# Mutating a minibinder against a bacterial thioredoxin domain-containing protein

A histidine on one strand of the target offers both a ring to pack against and a partner for hydrogen bonds. Several side chains of the 93-residue starting minibinder gather around it. The target is a bacterial thioredoxin domain-containing protein, possibly a single domain of it. Every structure and effect on binding here is a computed estimate, not a measurement.

Target sequence: MSTLRPGSALPVGGAFDLVDHDGRPVTHETFRGAYALVFFGFTHCRVVCPRALGRLSTVLGLLGPDAARMQPLYITVDPERDHPSVMKAFLARWPGFLGLTGSREQIEAAKAAFHVFARRRDDPEDPNGYAVPHTAITYVIDPEGVCVDHFTDALSADEVAERLRTLIARNHRLNASEAGE

Starting binder: SIEALAREVKDRGSDDPEYHRRVWARAGELLKELKAQAERGEVSRSELDDVYRAIMQIGDQILSRVSLEEFFAHVKAYHEAMLQLDDIEDEAQ

Computed backbone of the complex, before any changes:
Amino acid sequence: MSTLRPGSALPVGGAFDLVDHDGRPVTHETFRGAYALVFFGFTHCRVVCPRALGRLSTVLGLLGPDAARMQPLYITVDPERDHPSVMKAFLARWPGFLGLTGSREQIEAAKAAFHVFARRRDDPEDPNGYAVPHTAITYVIDPEGVCVDHFTDALSADEVAERLRTLIARNHRLNASEAGE
Amino acid sequence: SIEALAREVKDRGSDDPEYHRRVWARAGELLKELKAQAERGEVSRSELDDVYRAIMQIGDQILSRVSLEEFFAHVKAYHEAMLQLDDIEDEAQ
């Protein structure tokens, strides 16, 4: 449900205007009707991002048919290295994930909308490159574009799956109530 | 230090909202001290990098443990800490 004045504004989430890993323009509206699982990361992240992606893949497996309601989104915080084809190659290991990138300006706007901070730092384990420490939160955006949950590595795949099932059930009840009016 | 605070937060793994609020209050005090040091030319870029990582670690730990009701307040606190650190980095130049 959206309002004419989002002044009671979503605490997290909002507009973005990006390019997916196939080169197609996408916005926050592209994913209406599905649960968007939004995670900010980058392809040179060696541990945290692969762990988070692996856990989300396990969660989708646990959801069974309900996984079709989910659209995992991997938004880069490192657009200078993470071009669409780079994102696509990286995400080949996790089918169903859609990589999003864009200009520096587009990514900064997306980071602001989700209150994500990411900053380039020297990478002690990659003398030829850099690391981009960043917020490691997955945001759950419901089919109406409202941020309704969040999680980090502190939750197991089973715990995340249970939260998502609860949200799906609650959203179904709310939609049925509104339709009955 | 902020790095020591980050280690404490991770090791404790607390779900206590009062503890989380005290952590941000302590981080704010430490950032004020860091700003004073930066104004005197006493802070290196390596130290700022370490502090950035520490603040992000604190944020990740706290945001993983707060309810949706508390979430926005902690995202705001985290974002404000990062903005303060950006200002400190600008002054260190």

That histidine is the target's His150. All mutations are in the binder, and each candidate is built on and compared with the running best, initially the starting design.

## p.Ser64His

Ser64, in helix 3, only grazes the target's Thr152 and Ala154. Is predicted binding worse or better with p.Ser64His?

Result: Neither; it is about the same. Histidine packs against both residues, but the binder's Val66 loses its backbone hydrogen bond to target His150. Gain and loss may cancel.

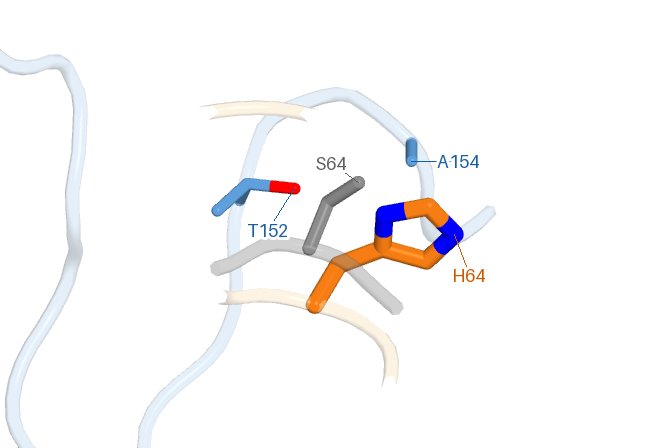
p.Ser64His beside target Thr152 and Ala154, with the old side chain gray, the new one orange and target residues blue. Throughout, dashed lines are the polar contacts of just the one model drawn; the discussion ignores those that don't recur across predictions.

## p.Phe71Ala

Phe71, in helix 4, rests against the target's Ile137, Tyr139 and His150. What would you expect p.Phe71Ala to do to binding, if anything?

Result: Probably almost nothing. Alanine keeps only the His150 contact, the binder shifts, and its Val66 loses the hydrogen bond to His150. The contacts do not explain this tolerance.

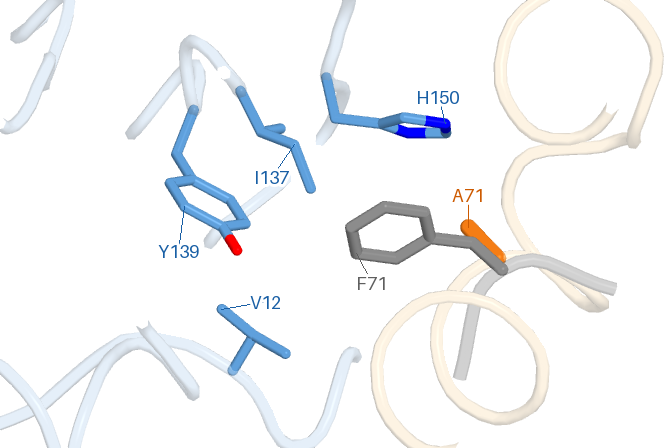
p.Phe71Ala with target Val12, Ile137, Tyr139 and His150.

## p.Leu63Arg

Leu63, in helix 3, packs against the target's Ile137, and its backbone hydrogen-bonds to His150. Does p.Leu63Arg bring stronger predicted binding than the running best?

Result: No, predicted binding weakens. No reliable bound arrangement emerges. A charged side chain is probably ill-suited to the nonpolar surface of Ile137.

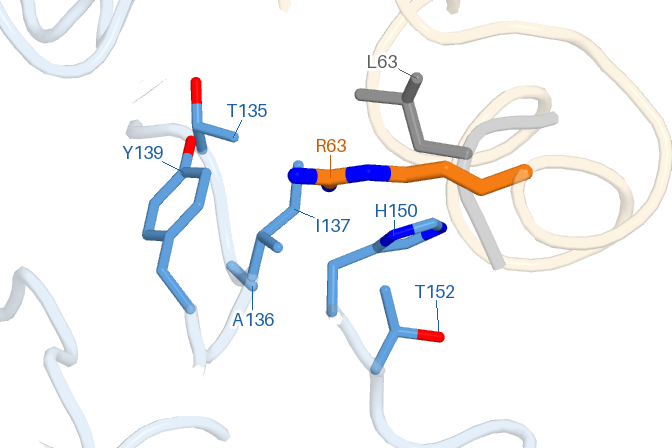
p.Leu63Arg, overlaid on the earlier design's pose, with target Thr135, Ala136, Ile137, Tyr139, His150 and Thr152.

## p.Asp60Tyr

Asp60, in helix 3, just brushes the target's Thr152. Does p.Asp60Tyr reduce predicted binding?

Result: No, predicted binding holds. Tyrosine packs against target Ala136 and Thr152, with a backbone hydrogen bond to the latter, and the binder's Tyr52 reaches target Pro133. These extra contacts bring no clear benefit.

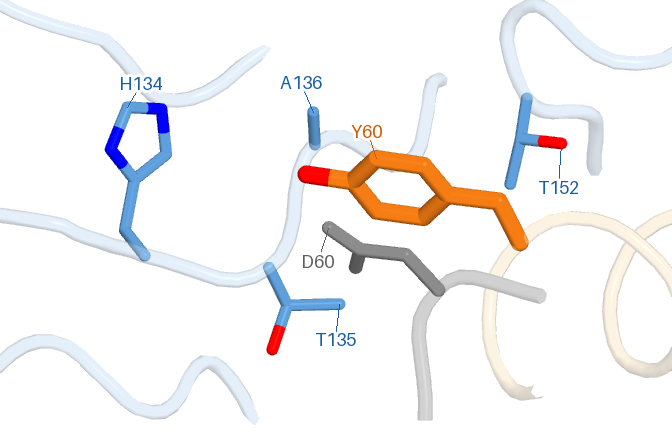
p.Asp60Tyr with target His134, Thr135, Ala136 and Thr152.

## p.Leu63Phe

Leu63 still meets the target's Ile137 and His150. Would p.Leu63Phe leave the binder binding any differently from the running best?

Result: Yes, more strongly, by prediction. Phenylalanine keeps the Ile137 contact and the backbone bond to His150 while reaching target Thr135 and Thr152. A broad, uncharged ring probably covers this patch better than leucine or arginine. This candidate becomes the running best.

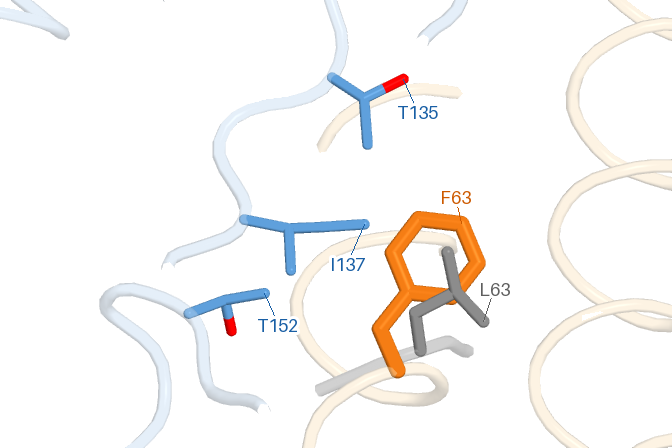
p.Leu63Phe with target Thr135, Ile137 and Thr152.

## p.Arg45Lys

Arg45, in helix 3, lies near the target's Arg121, another positive charge. Does predicted binding survive p.Arg45Lys intact?

Result: Yes, essentially intact. Lysine forms a salt bridge with target Asp122, while the binder's Leu68 and Phe71 pick up target Leu10 and Val12, respectively. The charge pair may add little because water competes for it.

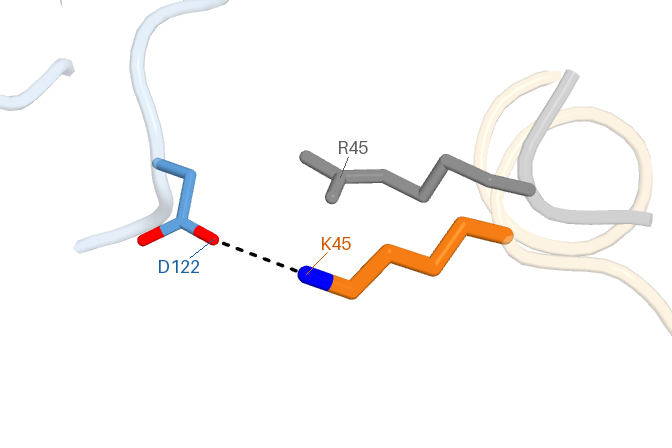
p.Arg45Lys with target Asp122.

## p.Val66Leu

Val66, in the loop between helices 3 and 4, hydrogen-bonds through its backbone to the target's His150. Is predicted binding worse or better with p.Val66Leu?

Result: Worse. Leucine only skims His150. Despite some gains elsewhere, the binder's Phe63, Leu68 and Phe72 lose their packing with target Thr135, Cys147 and His115, respectively. Valine may help shape the loop that positions these neighbors.

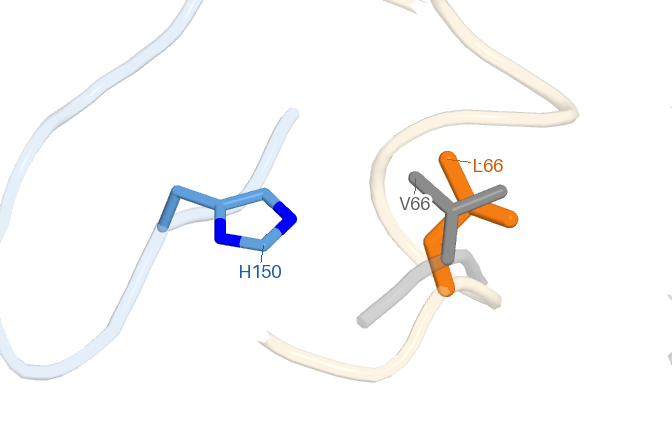
p.Val66Leu with target His150.

## p.Leu68Phe + p.His79Tyr

Leu68, in the same loop, touches the target's Cys147 and His150; His79, in helix 4, touches Phe117. What would you expect p.Leu68Phe + p.His79Tyr to do to binding?

Result: Probably strengthen it greatly. Phe68 spans target Cys147, Val148, Asp149 and His150, while Tyr79 lies along His115, Val116 and Phe117. The binder's Tyr52 gains packing with target Phe117 and a hydrogen bond to the Arg119 backbone, although Asp60 and Ser64 lose bonds to target Thr152.

The larger rings plausibly cover more surface, but neither can be credited alone. Both enter the running best.

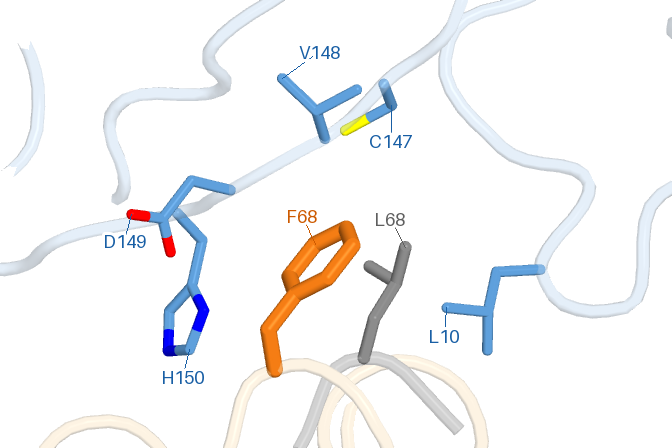
p.Leu68Phe with target Leu10, Cys147, Val148, Asp149 and His150.

## p.Phe68Tyr + p.Phe71Asn

Phe68 covers the target from Cys147 to His150, and Phe71 contacts Ile137, Tyr139 and His150. Does p.Phe68Tyr + p.Phe71Asn bring stronger predicted binding?

Result: No, predicted binding weakens sharply. Tyr68 packs only against Asp149. Asn71 hydrogen-bonds to Asp149 and His150 but leaves Ile137 and Tyr139, and the binder's Tyr52 loses its bond to the target's Arg119 backbone. Polar groups may be poor substitutes for the lost packing, though the two mutations' effects cannot be separated.

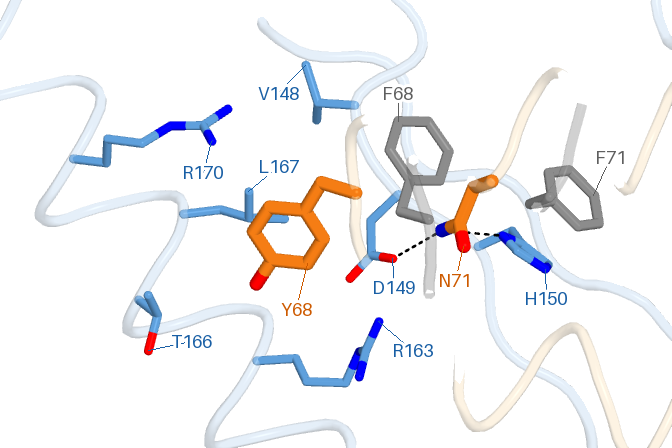
p.Phe68Tyr + p.Phe71Asn with target Val148, Asp149, His150, Arg163, Thr166, Leu167 and Arg170.

## p.Met56Phe

Met56, in helix 3, lies against the target's Pro133 and His134. Does p.Met56Phe reduce predicted binding?

Result: Yes, it does. Phenylalanine touches His134 and Thr135 instead, and the binder's Tyr52 loses its hydrogen bond to the target's Arg119 backbone. A rigid ring may displace Tyr52 where flexible methionine accommodates it.

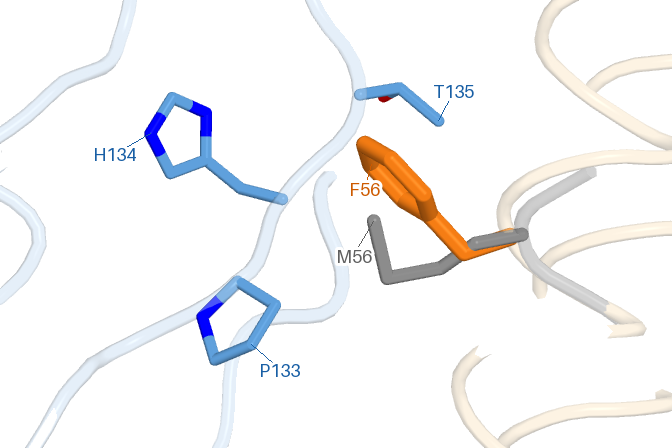
p.Met56Phe with target Pro133, His134 and Thr135.

## p.Asp86Ser

Asp86, in helix 4, packs against the target's Phe117 and forms a salt bridge with Arg119. Would p.Asp86Ser leave the binder binding any differently?

Result: Yes, more weakly, by prediction. Serine keeps the Phe117 contact and hydrogen-bonds to Arg119, but probably cannot replace the charge attraction. The binder's Tyr52 also loses its bonds to the target backbone at Arg119 and Pro133.

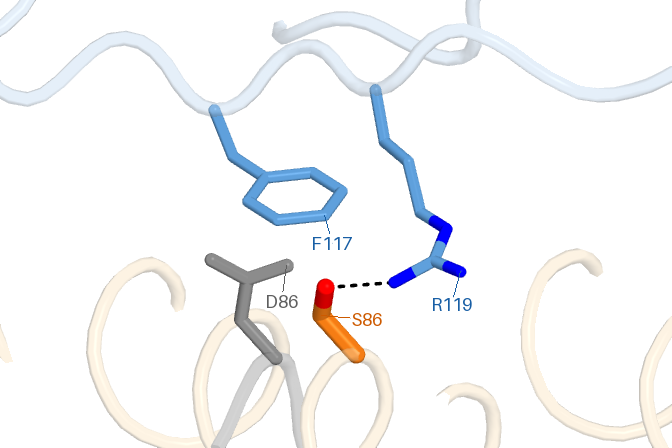
p.Asp86Ser with target Phe117 and Arg119.

## p.Gln61Asp

Gln61, in helix 3, makes no lasting contact with the target. Does predicted binding survive p.Gln61Asp intact?

Result: Yes, and it improves. Aspartate makes no lasting contact either, so the interface offers no explanation; an effect within the binder is possible. This candidate becomes the running best.

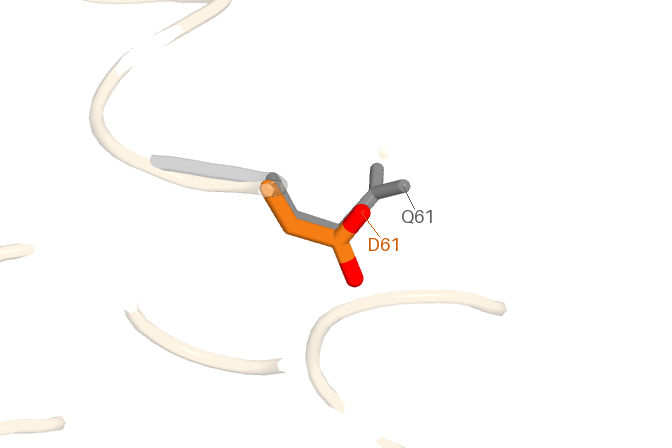
p.Gln61Asp, with no target residue near enough to draw.

## p.His74Ile

His74, in helix 4, has no consistent partner on the target. Is predicted binding worse or better with p.His74Ile?

Result: Much worse. The binder can no longer be placed reliably on the target. No lost contact at this position explains that, but isoleucine might disturb the binder's own helix packing.

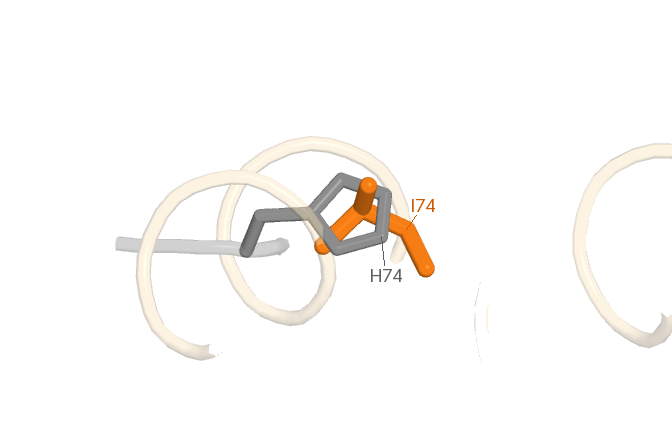
p.His74Ile, with no target residue close enough to show.

## p.Met56Phe with Asp61 present

Met56 still touches the target's Pro133 and His134, now in a binder carrying Asp61. What would you expect p.Met56Phe to do to binding here?

Result: Probably weaken it. The ring keeps both contacts and adds Thr135, yet the binder's Tyr52 loses its packing and backbone-directed hydrogen bond with target Arg119. Disturbing Tyr52 is a likelier cause in both attempts than losing Pro133.

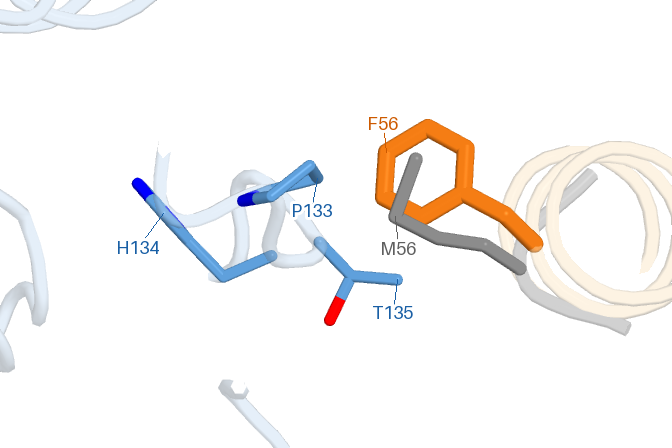
p.Met56Phe in the Asp61 binder, with target Pro133, His134 and Thr135.

## p.Val66Ala

Loop residue Val66 now only grazes the target's His150. Does p.Val66Ala bring stronger predicted binding?

Result: No, predicted binding weakens. Alanine grazes His150 too, so contacts do not explain the drop. With both larger and smaller replacements faring worse, valine's compact, branched shape may suit the loop itself.

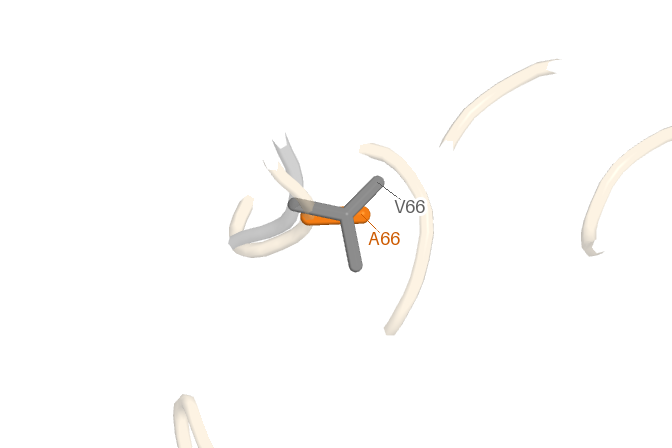
p.Val66Ala, with no target residue within drawing range.

## The final design and what the target wants

The best design carries p.Gln61Asp + p.Leu63Phe + p.Leu68Phe + p.His79Tyr. It has a confidently modelled interface and is predicted to bind far better than the start.

Final binder: SIEALAREVKDRGSDDPEYHRRVWARAGELLKELKAQAERGEVSRSELDDVYRAIMQIGDDIFSRVSFEEFFAHVKAYYEAMLQLDDIEDEAQ

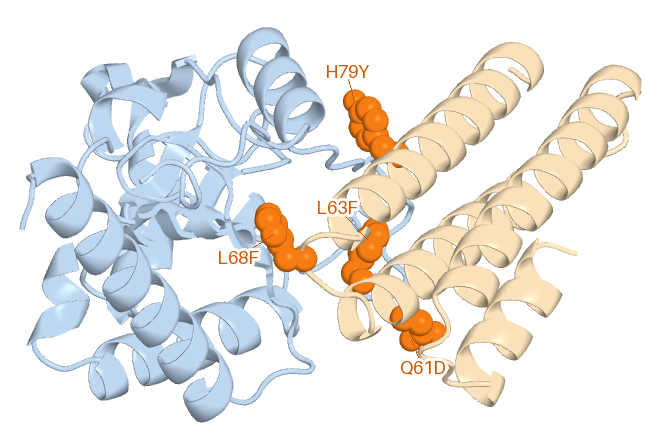
The whole final complex, with the target pale blue, the binder pale orange and side chains that differ from the start as orange spheres.

The predictions favor aromatic rings on the target's uncharged patches: binder Phe63 over Thr135 and Ile137, and, as a pair, Phe68 along Cys147 to His150 and Tyr79 along His115 to Phe117. Phe71 also packs beside target His150, although alanine is tolerated there in the starting design.

They also favor a negative charge at binder position 86, facing target Arg119, and flexible methionine at 56. Binder Tyr52 is never mutated, but every candidate that loses its bond to the Arg119 backbone fares worse. With little or no target contact, Asp61, Val66 and His74 are still preferred to the alternatives tried.

The predictions argue against arginine at 63, phenylalanine at 56, serine at 86, leucine or alanine at 66, isoleucine at 74, and Tyr68 combined with Asn71. The extra contacts tried at 45, 60 and 64 bring no clear predicted gain.